# Side-chain changes in a minibinder for a nitrogen regulation protein

The target was a nitrogen regulation protein from Planctomycetota, or possibly one domain of it.

Target sequence: MKDSNLKIYLASGDDGQRKVLQANLELLTHQVELSTPSPAVMIRRCQENPPDIAVVGTRFQEDDCFRLLNELSELNVCPAVAVLEHQDVDRSHRLMADQVMGVLVQPVNDRDLRTAIYLARRRFDQSKLMKQRISELKETLGHNDDEPIDDESEEASP

Starting binder: MTEKEKIIEEAKANEPRVREIAERTGDINVYIFLLGFISEAEASIETSDADILRFMLSVFLEYADDLE

Predicted complex (target, then binder):
């Protein structure tokens, strides 16, 4: 798995956290193509052109990171890593139980960040592969398992 | 016992030590990583690669060793 030169979108409402995370991500040789205090900007950019991974901090002005994380999960276009404060740990248990997101708790060093990015990408790829297999099975079974049809006429399909 | 099962057993055997390190140092992310590793390795044993699992476990255990 590639572990360098990733395209990253970063969002944090705390200017200090955001600058430190950006510097650490760039030290890890990644490309921070978006660094924003705005959840709406991150969501819009992910919809238009998904990154390799989204990194989400805390302390957004009108909202907390959990709303942004839920929206990213619903979009399902890239993996995400949350970087939380220690006092938010109890609130993060739902995220960890669902295993949808990567979770880090400050203080975070470069080793933590590299590891969480790798894990989040693995989880996302595995989930995507499983959804693709389920979709393929549904198509096969739906094609072969049609309900009895009142209509008797032969189908024009080849 | 399969190689993947051996890896998971080793991770579980190290859980108490890694928990103690995390509690003592305040660096809880290594413990969060190990717990997530065990859970995910068990849940996706069919799709996982044993060499990758071994590498990942070695990364977590080396991290814990460095904190010790």
């Amino acid at each position: 798995m590639k572990d360098s030169n990733l395209k990253i979108y970063l969002a944090s409402g705390d200017d200090g956290q955001r600058k430190v995370l950006q510097a650490n991500l760039e030290l890890l040789t990644h490309q921070v193509e978006l660094s924003t205090p705005s959840p709406a900007v991150m969501i819009r950019r992910c919809q238009e052109n998904p990154p390799d991974i989204a990194v989400v901090g805390t302390r957004f002005q009108e909202d907390d990171c959990f709303r942004l994380l839920n929206e990213l999960s619903e979009l399902n276009v890239c993996p995400a890593v949350a970087v939380l404060e220690h006092q938010d740990v109890d609130r993060s248990h739902r995220l960890m139980a669902d295993q949808v997101m990567g979770v880090l708790v400050q203080p975070v060093n470069d080793r933590d960040l590299r590891t969480a990015i790798y894990l989040a990408r693995r989880r996302f790829d595995q989930s995507k592969l499983m959804k693709q297999r389920i979709s393929e099975l549904k198509e096969t079974l739906g094609h072969n398992d049609d309900e009895p049809i009142d209509d008797e006429s032969e189908e024009a399909s080849p | 016992m399969t190689e993947k099962e051996k890896i998971i057993e080793e991770a579980k055997a190290n859980e108490p030590r890694v928990r103690e390190i995390a509690e003592r140092t305040g660096d809880i992310n290594v413990y969060i990583f190990l717990l997530g590793f065990i859970s995910e390795a068990e849940a996706s044993i069919e799709t996982s690669d044993a060499d990758i699992l071994r590498f990942m476990l070695s990364v977590f255990l080396e991290y814990a060793d460095d904190l010790e």

All structures and outcomes described here were computed predictions, and none was measured in an experiment.

## The binding face of helix 2

Trial 1 made the change I32F in the starting binder, the first parent. I32, on binder helix 2, had rested against target M96 and V105. With I32F, the binder was expected to bind less tightly, and the change was dropped. The variant could not be placed reliably on the target, so there were no contacts to explain the loss.

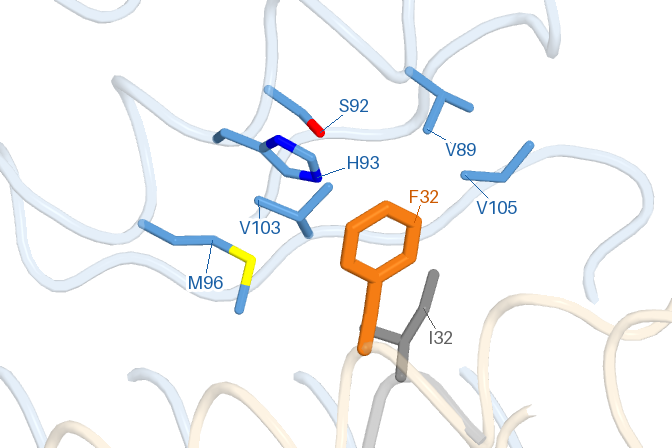
I32F near target V89, M96, V103 and V105, with the old side chain in gray, the new one in orange and target residues in blue. Dashes in these pictures mark polar contacts in a single prediction; only those that persist from model to model count as bonds in the text.

Trial 2 tested N29F/S39Y. Binder N29 had sat against target L104, V105 and D112, hydrogen bonding to D112 and the V105 backbone, while binder S39 had no consistent partner. The N29F/S39Y form performed far worse than the parent in the prediction. No dependable binding mode emerged. Phenylalanine cannot make the hydrogen bonds of an asparagine side chain, a plausible cause, although the added bulk at position 39 may also have mattered.

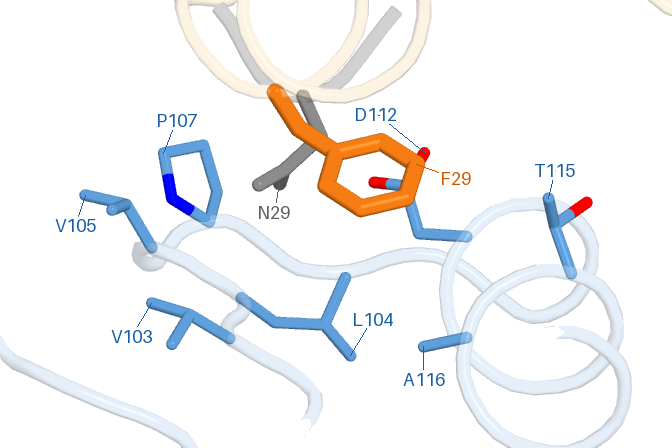
N29F, with the variant laid onto the parent's pose, near target L104, V105, P107 and D112.

Trial 3 tested I32Y, again replacing the isoleucine that lay against target M96 and V105. Placed in the parent, I32Y shifted predicted binding favorably and was carried forward. Binder Y32 still met target V105 and now reached V89 in place of M96. Since phenylalanine had fared poorly, a ring alone seemed insufficient. The hydroxyl may have suited a partly exposed site, though no hydrogen bond to the target appeared.

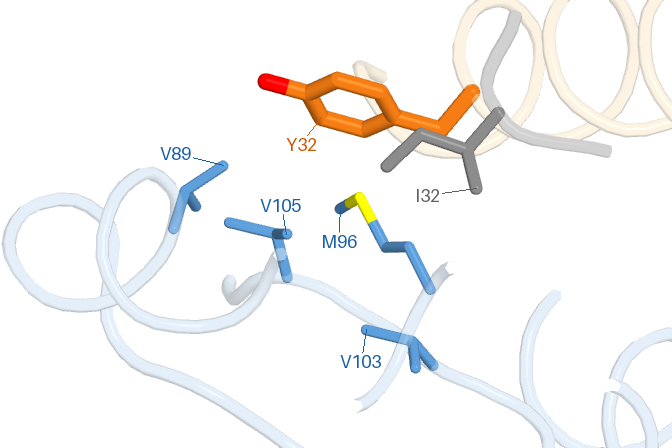
I32Y among target V89, M96, V103 and V105.

## Along the target helix from R111 to M130

Trial 4 tested E40Y/F55D. Binder E40 had formed a salt bridge with target R123, and F55, on binder helix 3, had only grazed target Y118. The predicted verdict was an improved binder, which became the parent.

Binder Y40 lay against target R123, while binder D55 hydrogen bonded to target Y118 and formed a salt bridge with R122. Binder T47, M56 and V59 also gained contacts with target M130, R122 and Y118, respectively. Exchanging a little-used ring for a carboxylate beside an arginine probably helped, but neither change was tested alone.

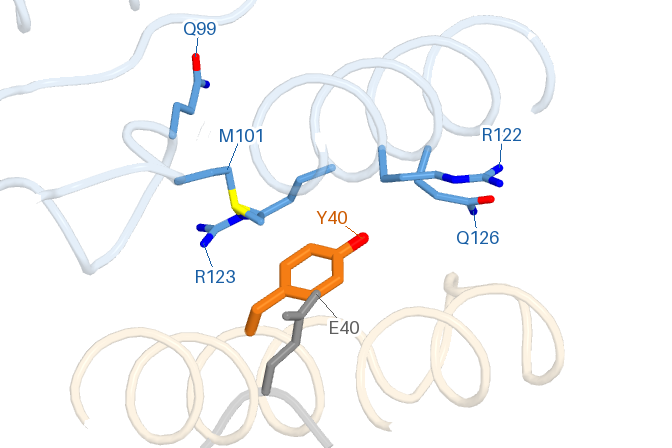
E40Y near target Q99, R122, R123 and Q126.

Trial 5 tested F60Y/D66F. Binder F60 had touched target T115 and L119, and binder D66 had made a salt bridge with target R111. With this pair, the binder was expected to bind far less tightly, so the parent stayed. The variant's position on the target was uncertain. Either putting a hydroxyl beside a leucine or removing an arginine's charge partner could have been costly.

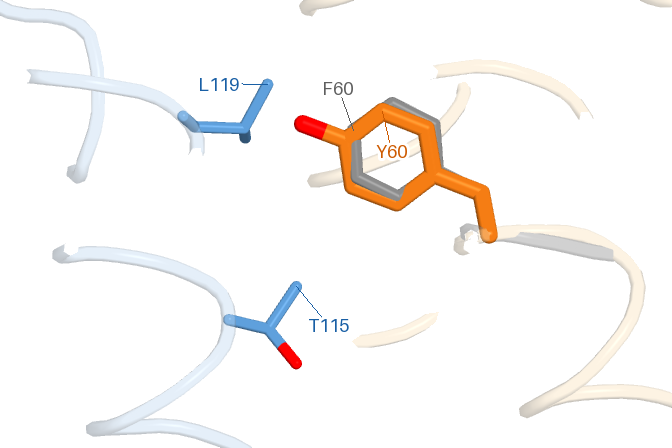
F60Y, with the variant laid onto the parent's pose, beside target T115 and L119.

Trial 6 made the single change F60W, enlarging the ring that had met target T115 and L119. The F60W form was predicted to perform far worse than the parent. Binder W60 touched only target T115. Binder T47 lost target M130, and binder M56 moved from target Y118 and R122 to R123. The indole was probably too large for this site and disturbed the packing around it.

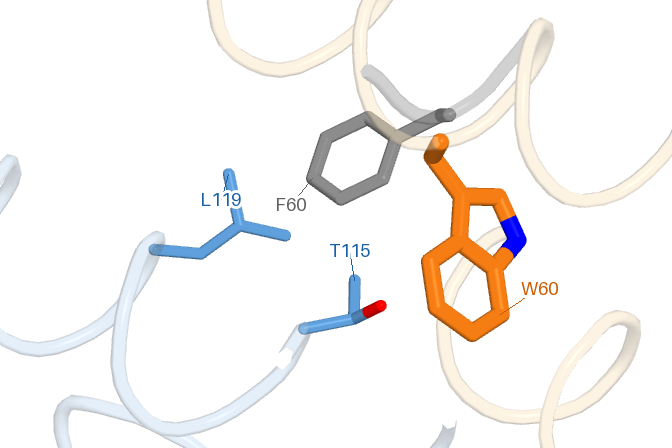
F60W beside target T115 and L119.

Trial 7 tested E62D, shortening a binder side chain that had only brushed target R111. The change left predicted binding about where it was and was not adopted. Binder D62 stayed just as marginal, while binder M56 exchanged target Y118 for R123. With the charge preserved at the rim of the interface, side-chain length apparently mattered little.

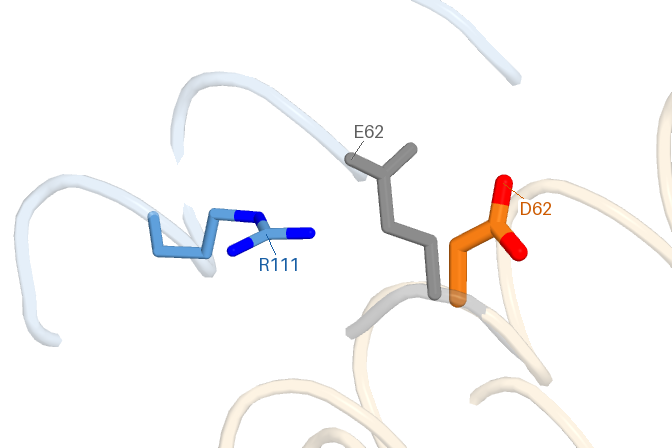
E62D near target R111.

Trial 8 tested Y40Q/I52Q. Binder Y40 had lain against target R123, and binder I52 against target Q126. The computed verdict was a greatly impaired binder.

Binder Q40 still met target R123, and binder Q52 touched target R122 and Q126, hydrogen bonding to the R122 backbone. However, binder M56 lost target Y118, and binder F60 lost target T115. Glutamines are flexible and costly to remove from water, so they may have been poor substitutes for a ring and a branched hydrocarbon. The share of each change remained unknown.

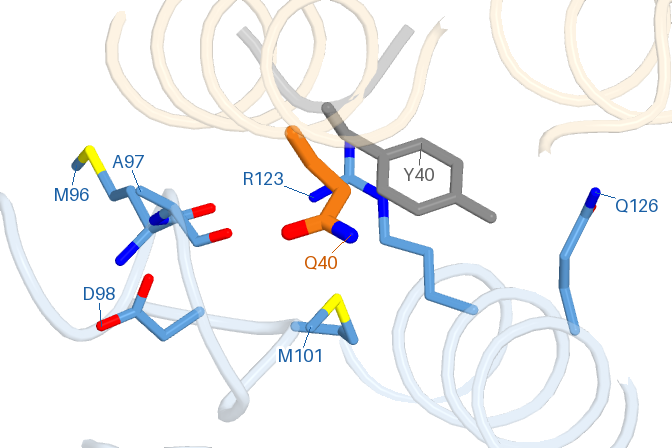
Y40Q near target M96, A97, R123 and Q126.

## Around the target strand and M96

Trial 9 tested F33L. Binder F33 had spanned target L104, D112, T115, A116 and L119. With F33L, the binder was expected to bind more tightly, and it became the parent.

Binder L33 kept only target L104, T115 and A116. Elsewhere, binder Y40 and the backbone of binder D49 gained hydrogen bonds to target Q126, and binder Y63 reached target T115. Binder F60 lost its target contacts, and binder M56 lost target Y118. The smaller side chain may have let the helices settle more comfortably, which would explain how a residue could touch less and still serve better.

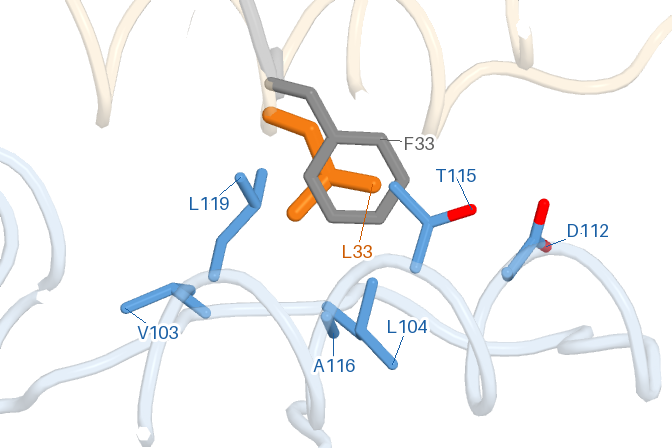
F33L among target L104, D112, T115, A116 and L119.

Trial 10 tested S39M/D49R. In this parent, binder S39 touched target A97, and D49, in a binder loop, hydrogen bonded through its backbone to target Q126. The S39M/D49R form performed far worse than the parent in the prediction.

Binder M39 added a contact with target M96, binder R49 kept the backbone bond, and binder D66 gained a salt bridge with target R111. These contacts did not explain the loss. Crowding at position 39 was one possibility, and another was the added positive charge facing an arginine-rich target helix.

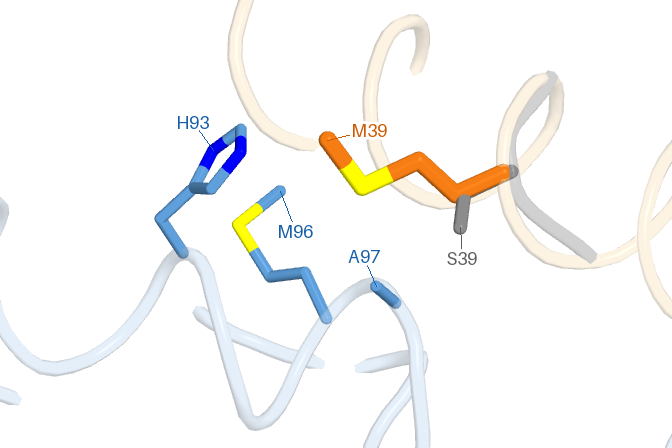
S39M beside target H93, M96 and A97.

Trial 11 tested S39V/M56S. Binder S39 had met target A97, while binder M56 had stretched across target L119, R122 and R123. Placed in the parent, the pair shifted predicted binding unfavorably.

Binder V39 touched target H93, M96 and A97, but binder S56 scarcely reached target L119 and R122, and binder Y63 lost its packing against target D112. Methionine can cover both a leucine and the hydrocarbon stems of arginines, so shortening it probably left a gap. The valine may have contributed too.

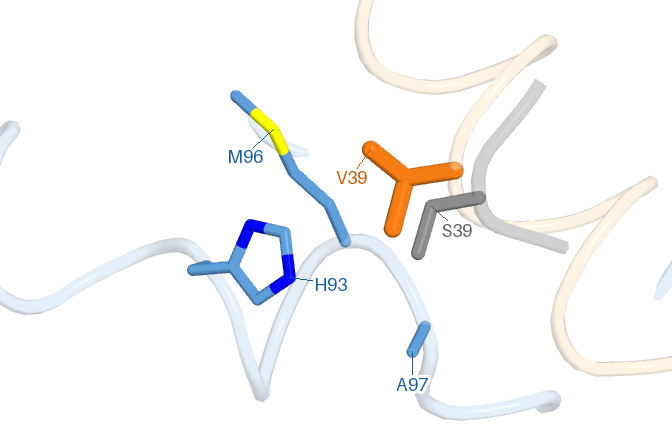
S39V beside target H93, M96 and A97.

Trial 12 tested Y32I, restoring the starting residue where binder Y32 now touched target V89, M96 and V105. The predicted verdict was a roughly equivalent binder, and the parent kept its tyrosine. Binder I32 rested on target V103 and V105. Tyrosine's earlier advantage thus seemed to depend on the rest of the binder, perhaps because isoleucine could sit differently once its neighbor was L33.

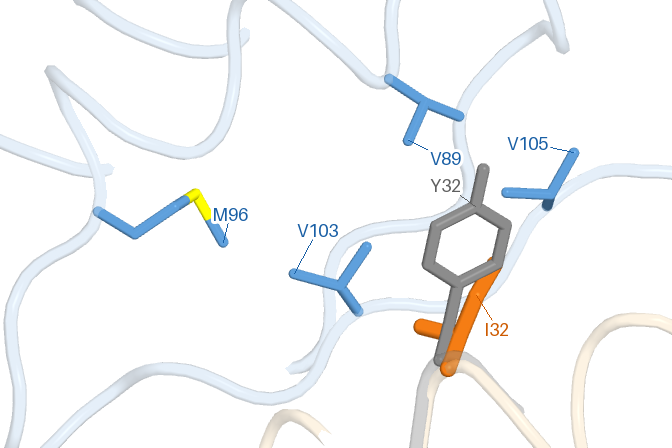
Y32I among target V89, M96, V103 and V105.

## Helix 3 and its neighbors on helix 2

Trial 13 tested D66Y. In the parent, binder D66 hydrogen bonded through its backbone to target R111. With D66Y, the binder was expected to bind less tightly. Binder Y66 lay against target R111 and hydrogen bonded to it, but binder Y63 lost its packing against target D112. A negative charge probably suited this arginine better than a ring did, even though the salt bridge appeared in only some designs.

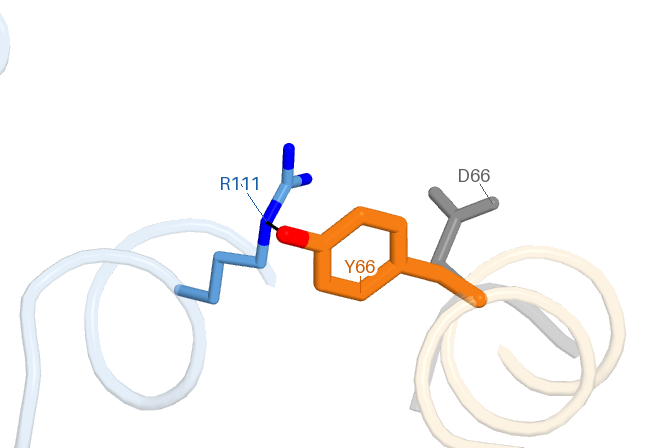
D66Y beside target R111.

Trial 14 tested I52W/M56W. Binder I52 had touched target Q126, and binder M56 had covered target L119, R122 and R123. The double tryptophan form was predicted to perform worse than the parent.

The binder shifted on the target. Its W52 met target Y118, L119 and R122, hydrogen bonding to Y118, and its W56 met target T115, Y118 and L119, hydrogen bonding to the T115 backbone. Other contacts formed too, but binder D49, V59 and Y63 lost target Q126, Y118 and T115, respectively. The large rings seemed to have won their contacts by displacing a better arrangement.

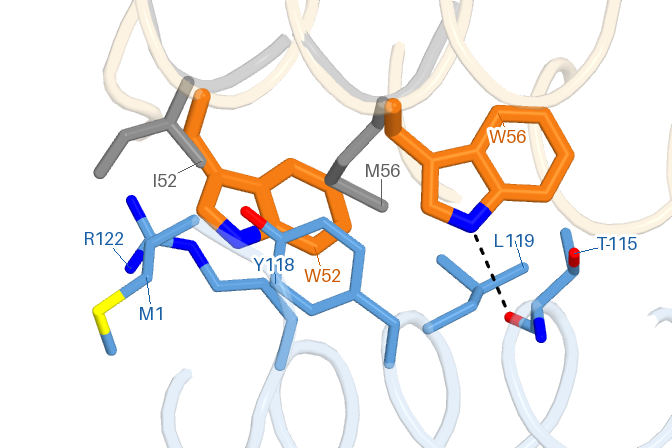
I52W/M56W, with the parent laid onto the new pose, near target T115, Y118, L119 and R122.

Trial 15 tested L33F/S39T. Binder L33 had sat against target L104, T115 and A116, and binder S39 against target A97. Together, the changes shifted predicted binding unfavorably, and the parent was retained.

Binder F33 added target D112, and binder T39 added target M96. Although more packing appeared elsewhere, hydrogen bonds were lost between binder N29 and the target P107 backbone, and between the binder D49 backbone and target Q126. This agreed with the preference for leucine in trial 9, though an effect of the threonine could not be excluded.

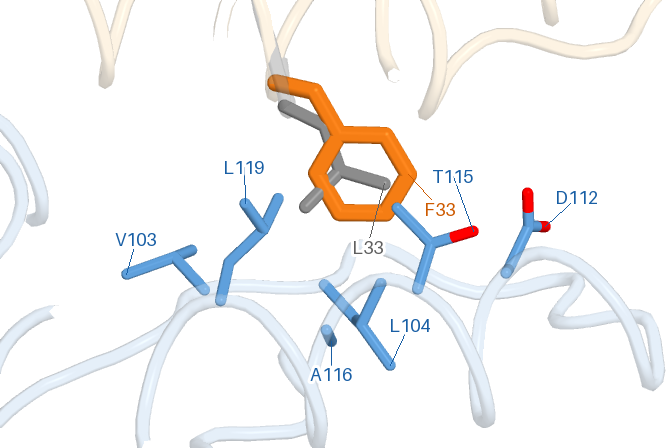
L33F among target L104, D112, T115 and A116.

Trial 16 tested I52V/F60I. Binder I52 had rested on target Q126, while binder F60 had no persistent target contact in this parent. The computed verdict was an improved binder, and both changes were kept.

Binder V52 touched target R122 and Q126, and binder I60 reached target L119. Binder D49 engaged target Q126 more fully, while binder Y40 gave up its hydrogen bond there and met target Q99. An unfavorable approach between binder D27 and target D112, both negative, also disappeared. Smaller branched side chains probably let helix 3 fit more closely, though the credit belonged to the pair.

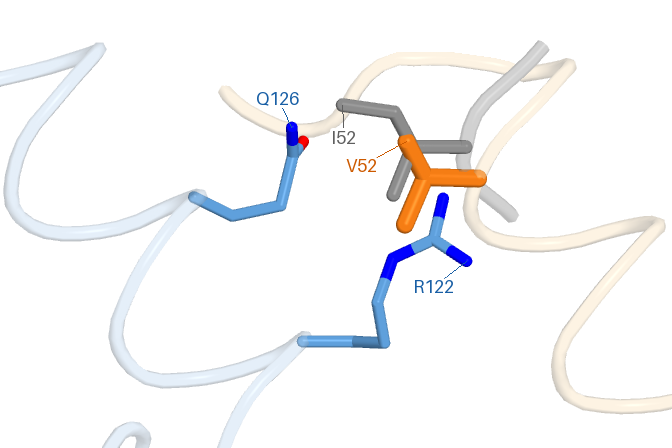
I52V beside target R122 and Q126.

## The whole interface

The best design overall carried I32Y/F33L/E40Y/I52V/F55D/F60I. It was predicted to bind far better than the starting binder, and its interface was modelled with confidence.

Final binder: MTEKEKIIEEAKANEPRVREIAERTGDINVYYLLLGFISYAEASIETSDADVLRDMLSVILEYADDLE

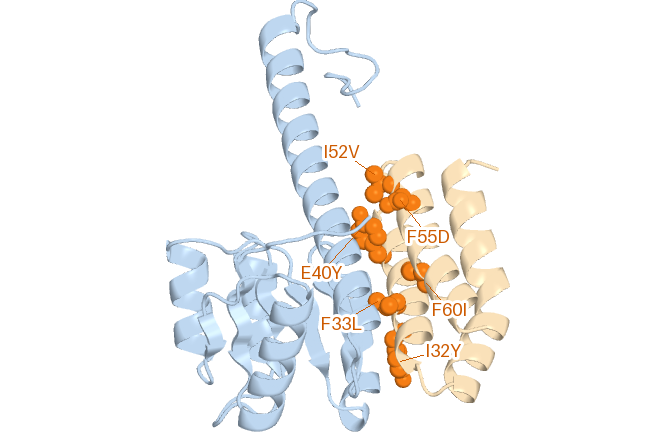
The final complex, with the target in pale blue, the binder in pale orange and side chains that differ from the start as orange spheres.

On binder helix 2, the predictions favored keeping N29, which hydrogen bonded to target D112 and the backbone of V105 and P107. They preferred leucine to phenylalanine at binder position 33, against target L104, T115 and A116. Binder position 32 accepted tyrosine or, in a later parent, isoleucine over target V105. The best designs also had a small serine at 39 and a tyrosine at 40, the latter against target R123.

In the binder's loop and helix 3, the favored pattern was compact or flexible hydrophobic side chains bordered by acids. Binder V52, M56, V59 and I60 covered the target helix around Y118, L119 and R122. Binder D49, D55 and D66 met target Q126, R122 and R111, respectively, and binder Y63 hydrogen bonded to target D112.

The clearest things to avoid, each tested alone, were phenylalanine at binder position 32, tryptophan at 60 and tyrosine at 66. Paired changes argued less directly against replacing binder N29, enlarging S39, reversing the charge of D49, using glutamine at 40, or putting polar or very large side chains at 52 and 56. Across the series, the predictions favored side chains that fitted together over those that simply touched more of the target.